# A helical minibinder against a Mesorhizobium DUF559 protein

The binder covers a mixed surface on a DUF559 domain-containing protein from Mesorhizobium: several loops carrying aromatic and acidic side chains, the strands beside them, and one face of a helix. The binder has 87 residues in four helices. All structures and binding effects described here are calculated predictions, and none has been measured.

Target sequence: MDEAALWDLINAGRERMNIAQRRLWDVFGIDPELWTHRSPAGDDRRVWVVALIGRSVISYNEFEYGFDRSHFVRYGEIAELGWGHDDLEVAVQHVLNEVERGDRTAPIVSEPRTGAHPVRRR

Starting binder sequence: SENEEIFEEVMKELRKRLIEVLKEMGGTPEQVEKLVERFSGRGNYARELAAKFKDPEKFREWMLKAAEKMIARAKLYLAEELARAAQ

Backbone model:
């Protein structure tokens, strides 16, 4: 999928977000980047990444036609590619649920100040 | 092929296991149907990999681990829905 088609999905997803989801997206969303995934069959694949949250990303799975949460060990490389096919706002909601669950036991590092912006990558 | 047979076998068991687990958690018929569809309705990436894997036993191991992750995610999704309904 080309970047323009991906942006259409991102923009549509952002419009469906409620206020809490949008605040989270505005903190962790990035300009789309192509990362590498080593498949379990041993070949490399390029995967669109649209958000960076701690040691995980929200990526678009072109086989499943949806967004999914993927773990990474090293920036630019995705450890596992699952079967996820969530709409973007659903994927963001699951991140929000995890953040709120963690916030009950420890402060979250990414609690943003007014005016904070995500790091942009080229 | 042997990998395609493995894929179909694991997907069938995944669907069966999802139904069992989500019903035990107290999911309504509508919730169970929705989540079973979401977490066992596709697997296009896994099907594509079935054509590429050389070792059927390694493919089976990978498929079983992936299915366990789908079950865990479905349980999390249902638990969140049930928690919201209880508010």
């Amino acid at each position: 999928m080309d970047e323009a088609a991906l942006w259409d999905l991102i923009n549509a997803g952002r419009e469906r977000m409620n206020i809490a989801q949008r605040r989270l997206w505005d903190v962790f969303g990035i300009d789309p980047e192509l990362w590498t995934h080593r498949s379990p069959a041993g070949d490399d694949r390029r995967v669109w990444v649209v958000a960076l949250i701690g040691r995980s990303v929200i990526s678009y799975n072109e086989f499943e036609y949806g967004f999914d949460r993927s773990h990474f060990v090293r920036y630019g490389e995705i450890a596992e590619l699952g079967w996820g096919h969530d709409d973007l706002e659903v994927a963001v909601q699951h991140v929000l649920n995890e953040v709120e669950r963690g916030d009950r036991t420890a402060p979250i590092v990414s609690e943003p100040r007014t005016g904070a912006h995500p790091v942009r990558r080229r | 092929s042997e990998n395609e047979e493995i894929f179909e076998e694991v997907m069938k068991e995944l669907r069966k296991r999802l139904i069992e687990v989500l019903k035990e958690m107290g999911g309504t018929p509508e919730q169970v149907e929705k989540l079973v569809e979401r977490f066992s309705g596709r697997g296009n990436y896994a099907r594509e990999l079935a054509a590429k894997f050389k070792d059927p036993e390694k493919f089976r191991e990978w498929m079983l681990k992936a299915a366990e992750k789908m079950i865990a995610r479905a349980k999390l999704y249902l638990a969140e829905e049930l928690a919201r309904a209880a508010q």

In the starting model, the target's Trp83 lies among hydrophobic binder side chains. The binder's third helix crosses the target's Pro40, Arg45 and Phe63, while its fourth reaches the target's His94, Asn97 and Arg101. Every swap is made in the binder, on the best design so far, and each variant is compared with that design.

## Around the target's Trp83 and Asp86

Met63 to Glu is predicted to impair binding severely. The methionine lies against the target's Trp83, and with glutamate the binder has no reliable placement. A carboxylate is probably costly in these hydrophobic surroundings.

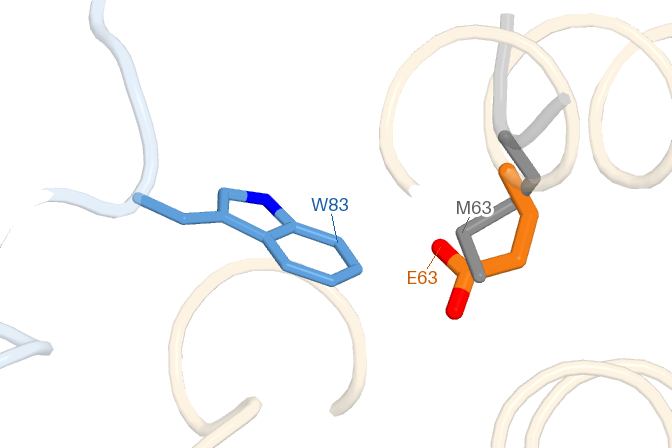
Met63 to Glu beside the target's Trp83, with the old side chain gray, the new one orange and target residues blue. Each close-up shows one of several predicted models, with close polar atoms joined by dashes; some don't hold up in repeat predictions, and the text doesn't count them.

With Arg38 to Tyr, Phe39 to Lys and Phe53 to Asn together, predicted binding is far weaker. Arg38 pairs with the target's Asp86, Phe39 grazes its Trp83, and Phe53 covers its Pro40 and Ala41. The variant gives up a salt bridge and two nonpolar rings at once and cannot be positioned with confidence, so no single swap can be blamed.

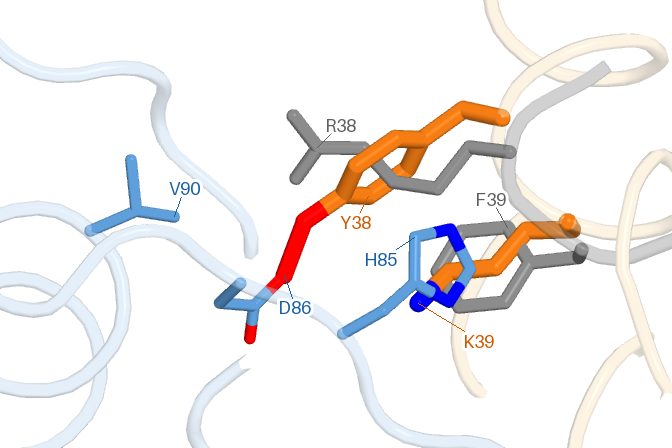
Arg38 to Tyr and Phe39 to Lys near the target's His85, Asp86 and Val90.

## The target's Arg45 and Arg101

Glu48 to Met is predicted to be harmless, though it brings no gain and is not kept. Glutamate forms a salt bridge with the target's Arg45 and touches its Phe63; methionine simply rests against both. Nonpolar contact may make up for the lost charge pair.

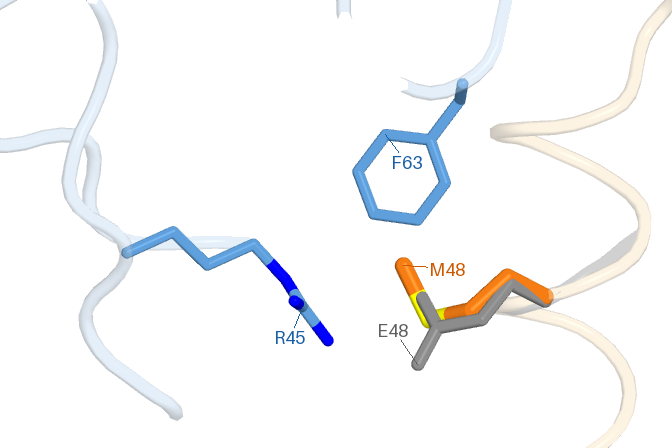
Glu48 to Met beside the target's Arg45 and Phe63.

Glu48 to Asp with Glu80 to Asp is predicted to improve binding, and both swaps are carried forward. Asp48 keeps the contacts with the target's Arg45 and Phe63. Asp80 keeps the salt bridge to the target's Arg101 but drops the hydrogen bonds to its His94 and Asn97. Shorter side chains may sacrifice less freedom on binding, though the contacts themselves show no reason for the gain.

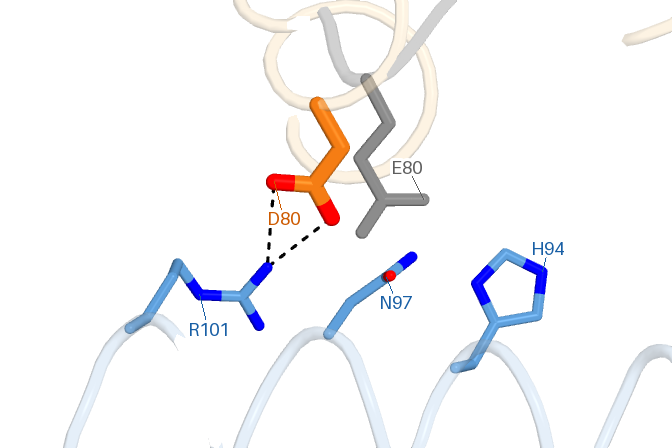
Glu80 to Asp facing the target's His94, Asn97 and Arg101.

## The binder's central loop and third helix

Lys12 to Glu with Arg42 to Met is computed to be unfavorable. Position 12 has no lasting contact with the target in either form. Arg42 hydrogen-bonds to the backbone of the target's Glu64, a bond that methionine gives up while lying along the target's Trp83, Gly84 and His85. The cost could come from either swap.

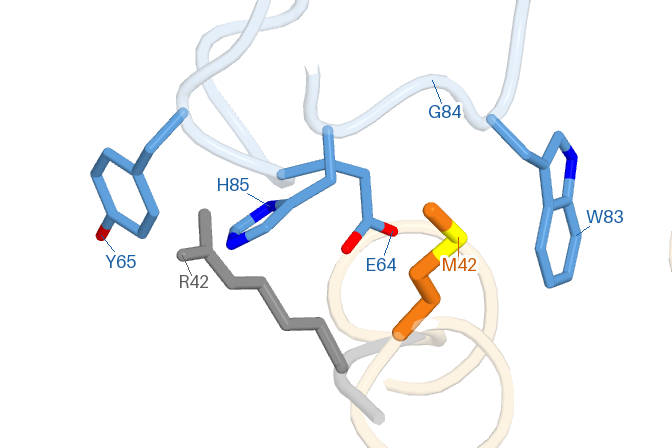
Arg42 to Met among the target's Glu64, Tyr65, Trp83, Gly84 and His85.

The variant with Tyr45 to Leu and Met70 to Ser is predicted to bind much more weakly. Leucine still reaches the target's Phe63 and Leu81, but loses tyrosine's hydrogen bond to the target's His37 and its contact with Arg45. Serine scarcely reaches the target's Trp83, which methionine covers. Both smaller side chains probably leave space unfilled.

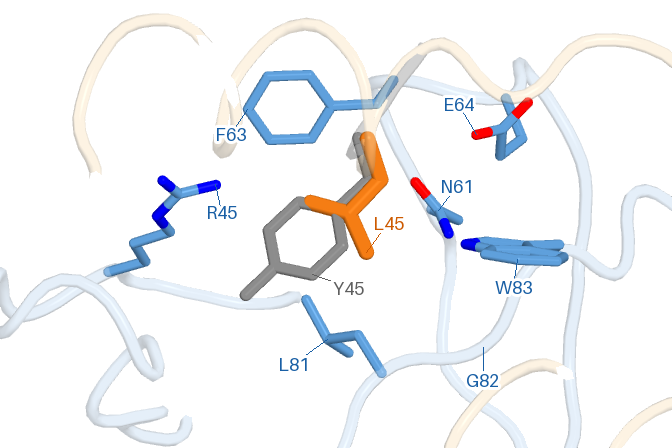
Tyr45 to Leu near the target's Arg45, Phe63, Glu64, Leu81 and Trp83.

Gln31 to Asp, Arg42 to Met and Tyr77 to Glu together give stronger predicted binding, and this becomes the best design so far. Position 31 makes no persistent target contact. Met42 again trades the backbone hydrogen bond for close contact, here with the target's Gly84 and His85. Glu77 stays against the target's His94 but loses tyrosine's bond to its Asp86.

Elsewhere, the binder's Arg38 gains a hydrogen bond to His94 and its Tyr45 meets the target's Glu64 and Trp83, while its Met11, Leu14 and Met63 leave Trp83. Since Met42 also appears in a weaker variant, the credit belongs to the combination.

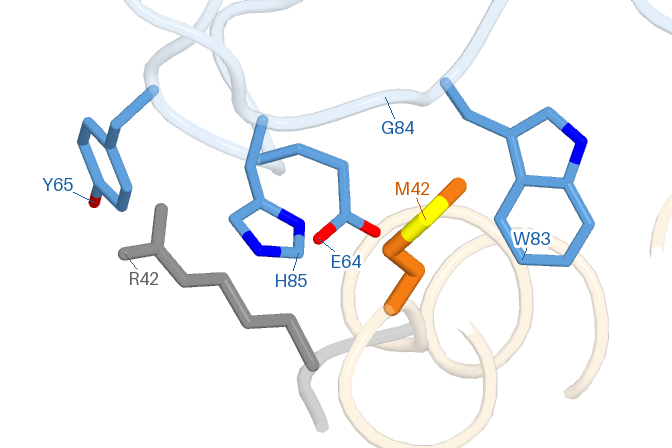
Arg42 to Met with the target's Glu64, Tyr65, Trp83, Gly84 and His85.

Combining Met42 to Gly, Leu49 to Met and Trp62 to Met is predicted to be very harmful. Glycine has no side chain to lay against the target's Gly84 and His85. Both new methionines still touch the target's Pro40, but position 62 no longer reaches its Trp83. Lost bulk and a more flexible loop are plausible causes.

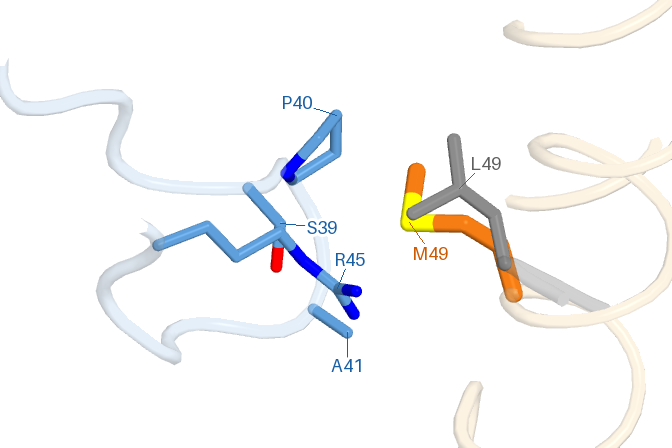
Leu49 to Met beside the target's Ser39, Pro40, Ala41 and Arg45.

## The target's Trp83, Asp86 and His94

Predicted binding is weaker with Arg38 to Lys and Glu77 to Asp. Lysine preserves the salt bridge to the target's Asp86 but not the hydrogen bond to its His94, and the shorter Asp77 only brushes that histidine. Both swaps loosen their hold on His94, which may explain the decline even though the binder's Arg73 picks up a bond to it.

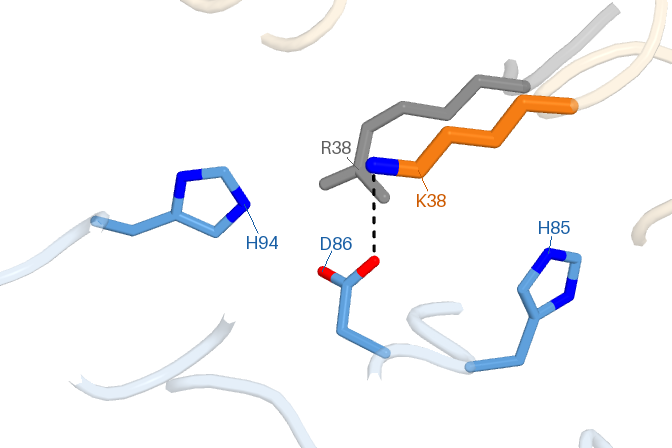
Arg38 to Lys near the target's His85, Asp86 and His94.

Ala66 to Phe is predicted to be helpful and is carried forward. Alanine offers the target's Trp83 only a methyl group, whereas phenylalanine offers a whole ring. The binder's Phe39, Met42 and Arg73 also close on the tryptophan, as its Tyr45 and Trp62 lose touch with it. This lone swap suggests there is room beside the indole that a large aromatic side chain fills well.

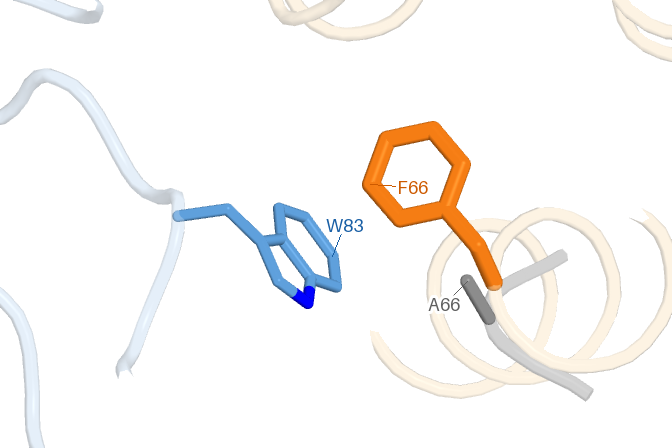
Ala66 to Phe against the target's Trp83.

Arg38 to Met is computed to be strongly unfavorable. Methionine settles against the target's His85 and cannot form arginine's salt bridge to its Asp86. The binder's Arg73 now pairs with that aspartate, apparently without compensating. With no other swap present, this argues that the charged end of Arg38 matters.

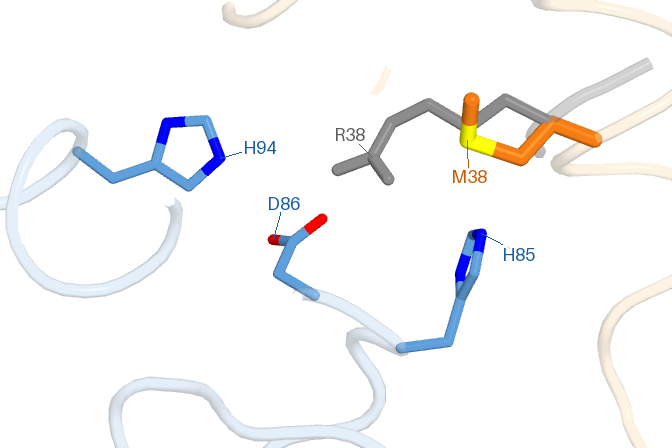
Arg38 to Met near the target's His85, Asp86 and His94.

Making Tyr45 to Phe, Met70 to Gln and Leu76 to Tyr together is predicted to impair binding greatly. Phe45 remains against the target's Phe63 and Leu81 and adds its Arg45 and Trp83, while Tyr76 leans on the target's Arg101, which leucine hardly meets. But Gln70 makes only slight contact with Trp83, and the binder's Met42 and Arg73 also lose it. A looser enclosure of the tryptophan may outweigh the additions.

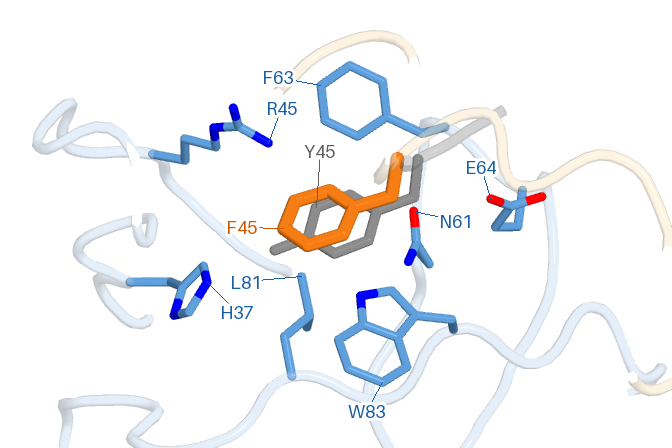
Tyr45 to Phe among the target's His37, Arg45, Phe63, Leu81 and Trp83.

## The target's Glu80, Phe63 and Pro40

With Lys69 to Trp, the binder is predicted to bind far more weakly. Lysine forms a salt bridge with the target's Glu80, and the variant yields no trustworthy model of the complex. The lost charge, the bulky ring or both could be responsible.

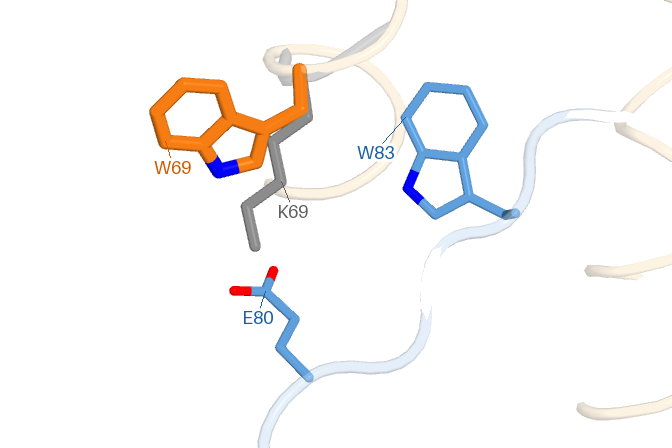
Lys69 to Trp, laid onto the earlier design's pose, near the target's Glu80 and Trp83.

Asp48 to Tyr is predicted to be harmful. Tyrosine hydrogen-bonds to the target's Asp43 and Arg45 and still touches its Phe63, but the salt bridge to Arg45 is gone. Because uncharged methionine is tolerated here in an earlier design, lost charge is unlikely to be the whole explanation; the rigid ring may fit less comfortably.

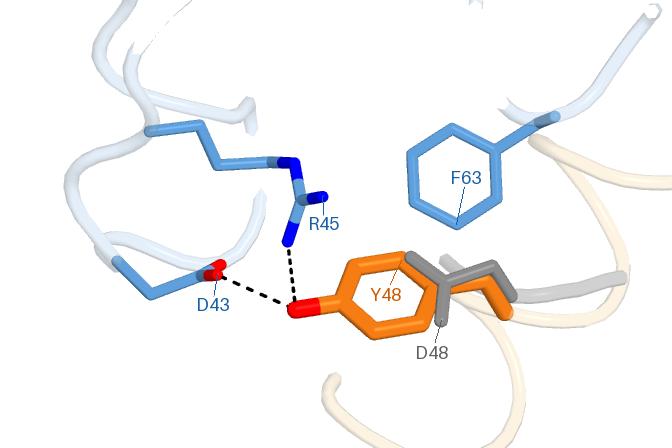
Asp48 to Tyr beside the target's Asp43, Arg45 and Phe63.

Tyr45 to Ser leaves predicted binding much weaker. Serine keeps the backbone hydrogen bond to the target's Glu64 and adds bonds to its Asn61 and Glu64, but no longer covers its Phe63 or Leu81. The binder's Phe39, Met42 and Met70 also slip off the target's Trp83. The ring seems to provide packing that extra hydrogen bonds cannot replace.

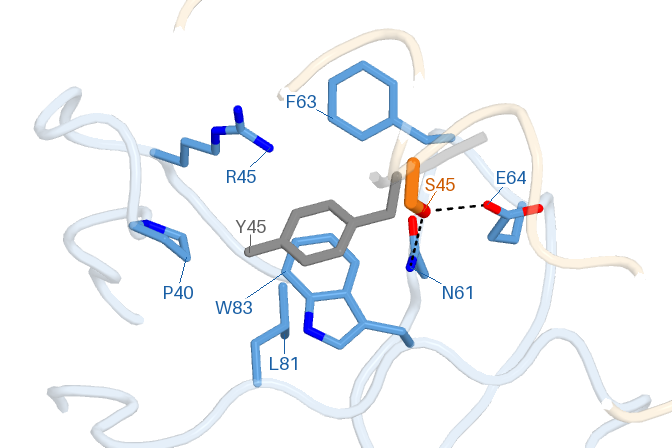
Tyr45 to Ser among the target's Asn61, Phe63, Glu64, Leu81 and Trp83.

The pairing of Phe53 to Leu with Leu76 to Glu is computed to be highly unfavorable. Leu53 retains the target's Ala41 but loses its Pro40, while Glu76 gains a salt bridge to the target's Arg101. Aromatic rings stack well on proline, so that loss may matter, although the glutamate could be costly too.

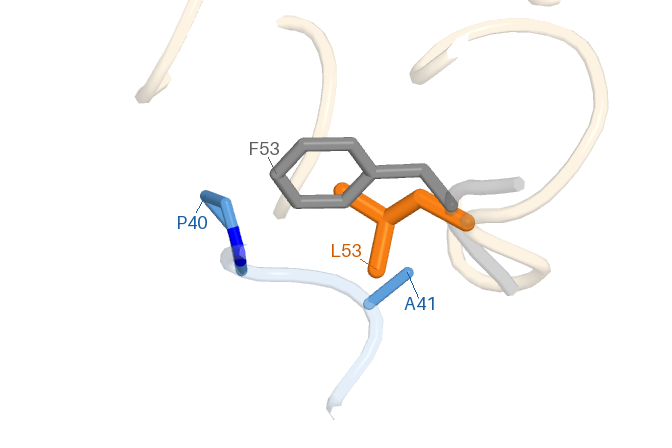
Phe53 to Leu beside the target's Pro40 and Ala41.

A variant carrying Tyr45 to Gln, Leu49 to Glu and Met70 to Ser is predicted to bind far more weakly. Gln45 bonds to the target's Asn61 but loses its Leu81. Glu49 stays on the target's Pro40, adding a salt bridge to its Arg45 and a bond to its Ala41 backbone. Ser70 loses the target's Trp83, and the whole binder shifts. Again, new polar contacts seem a poor exchange for hydrophobic ones.

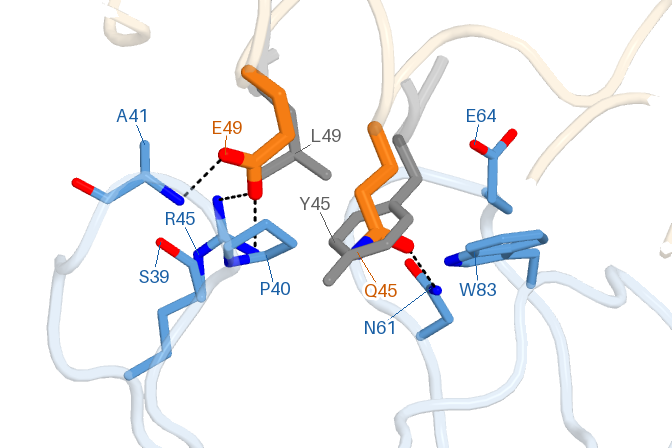
Tyr45 to Gln and Leu49 to Glu near the target's Pro40, Ala41, Arg45, Asn61 and Glu64.

## The target's His85, Glu64 and Arg101

Arg38 to Asn with Gly43 to Asn is predicted to impair binding. Asn38 hydrogen-bonds to the target's His85 in place of the salt bridge to its Asp86. Asn43 makes a backbone hydrogen bond to the target's Glu64, which glycine only skims. The decline fits the other replacements of Arg38, though the two swaps cannot be separated.

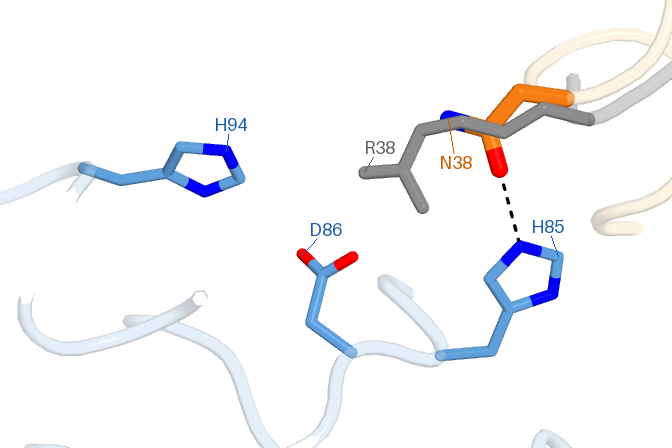
Arg38 to Asn near the target's His85, Asp86 and His94.

For Phe66 to Met with Leu76 to Glu, predicted binding is far weaker. Methionine still meets the target's Trp83, but the binder's Phe39 no longer does. Glu76 again pairs with the target's Arg101. Losing the ring is a plausible cause, but both variants containing Glu76 fare badly, so it also remains suspect.

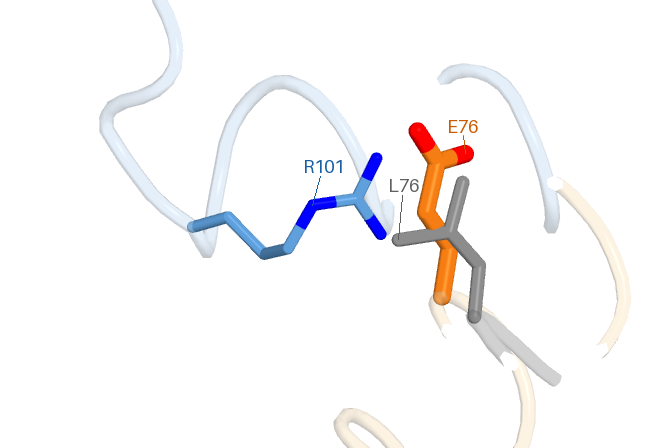
Leu76 to Glu facing the target's Arg101.

## What this surface asks of a binder

The best design overall carries Gln31 to Asp, Arg42 to Met, Glu48 to Asp, Ala66 to Phe, Tyr77 to Glu and Glu80 to Asp. It is predicted to bind much more tightly than the starting design, with a confidently modelled interface.

Final binder sequence: SENEEIFEEVMKELRKRLIEVLKEMGGTPEDVEKLVERFSGMGNYARDLAAKFKDPEKFREWMLKFAEKMIARAKLELADELARAAQ

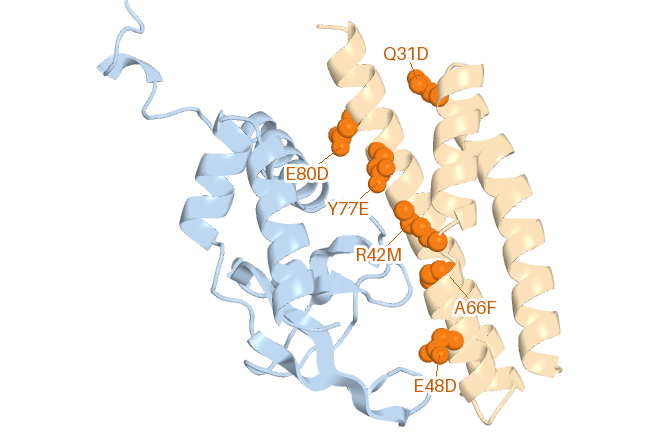
The final complex, with the target pale blue, the binder pale orange and side chains that differ from the start as orange spheres.

The predictions favor a close, largely hydrophobic enclosure of the target's Trp83, supplied by the binder's Phe39, Met42, Phe66, Met70 and Arg73, with the clearest evidence for a ring at 66. They also favor tyrosine at binder position 45, over the target's Phe63 and Leu81. The binder's Leu49, Phe53 and Trp62 cover the target's Pro40, although these three are only tested alongside other swaps.

Around that core, the predictions favor the binder's Arg38 opposite the target's Asp86 and its Lys69 opposite the target's Glu80. Aspartates at binder positions 48 and 80, introduced together, suit the target's Arg45 and Arg101.

The changes computed to be worth avoiding are a charge at binder position 63, a large ring at 48 or 69, and small or polar replacements in the hydrophobic core. In these models, an added hydrogen bond or salt bridge does not rescue a variant that gives up that packing.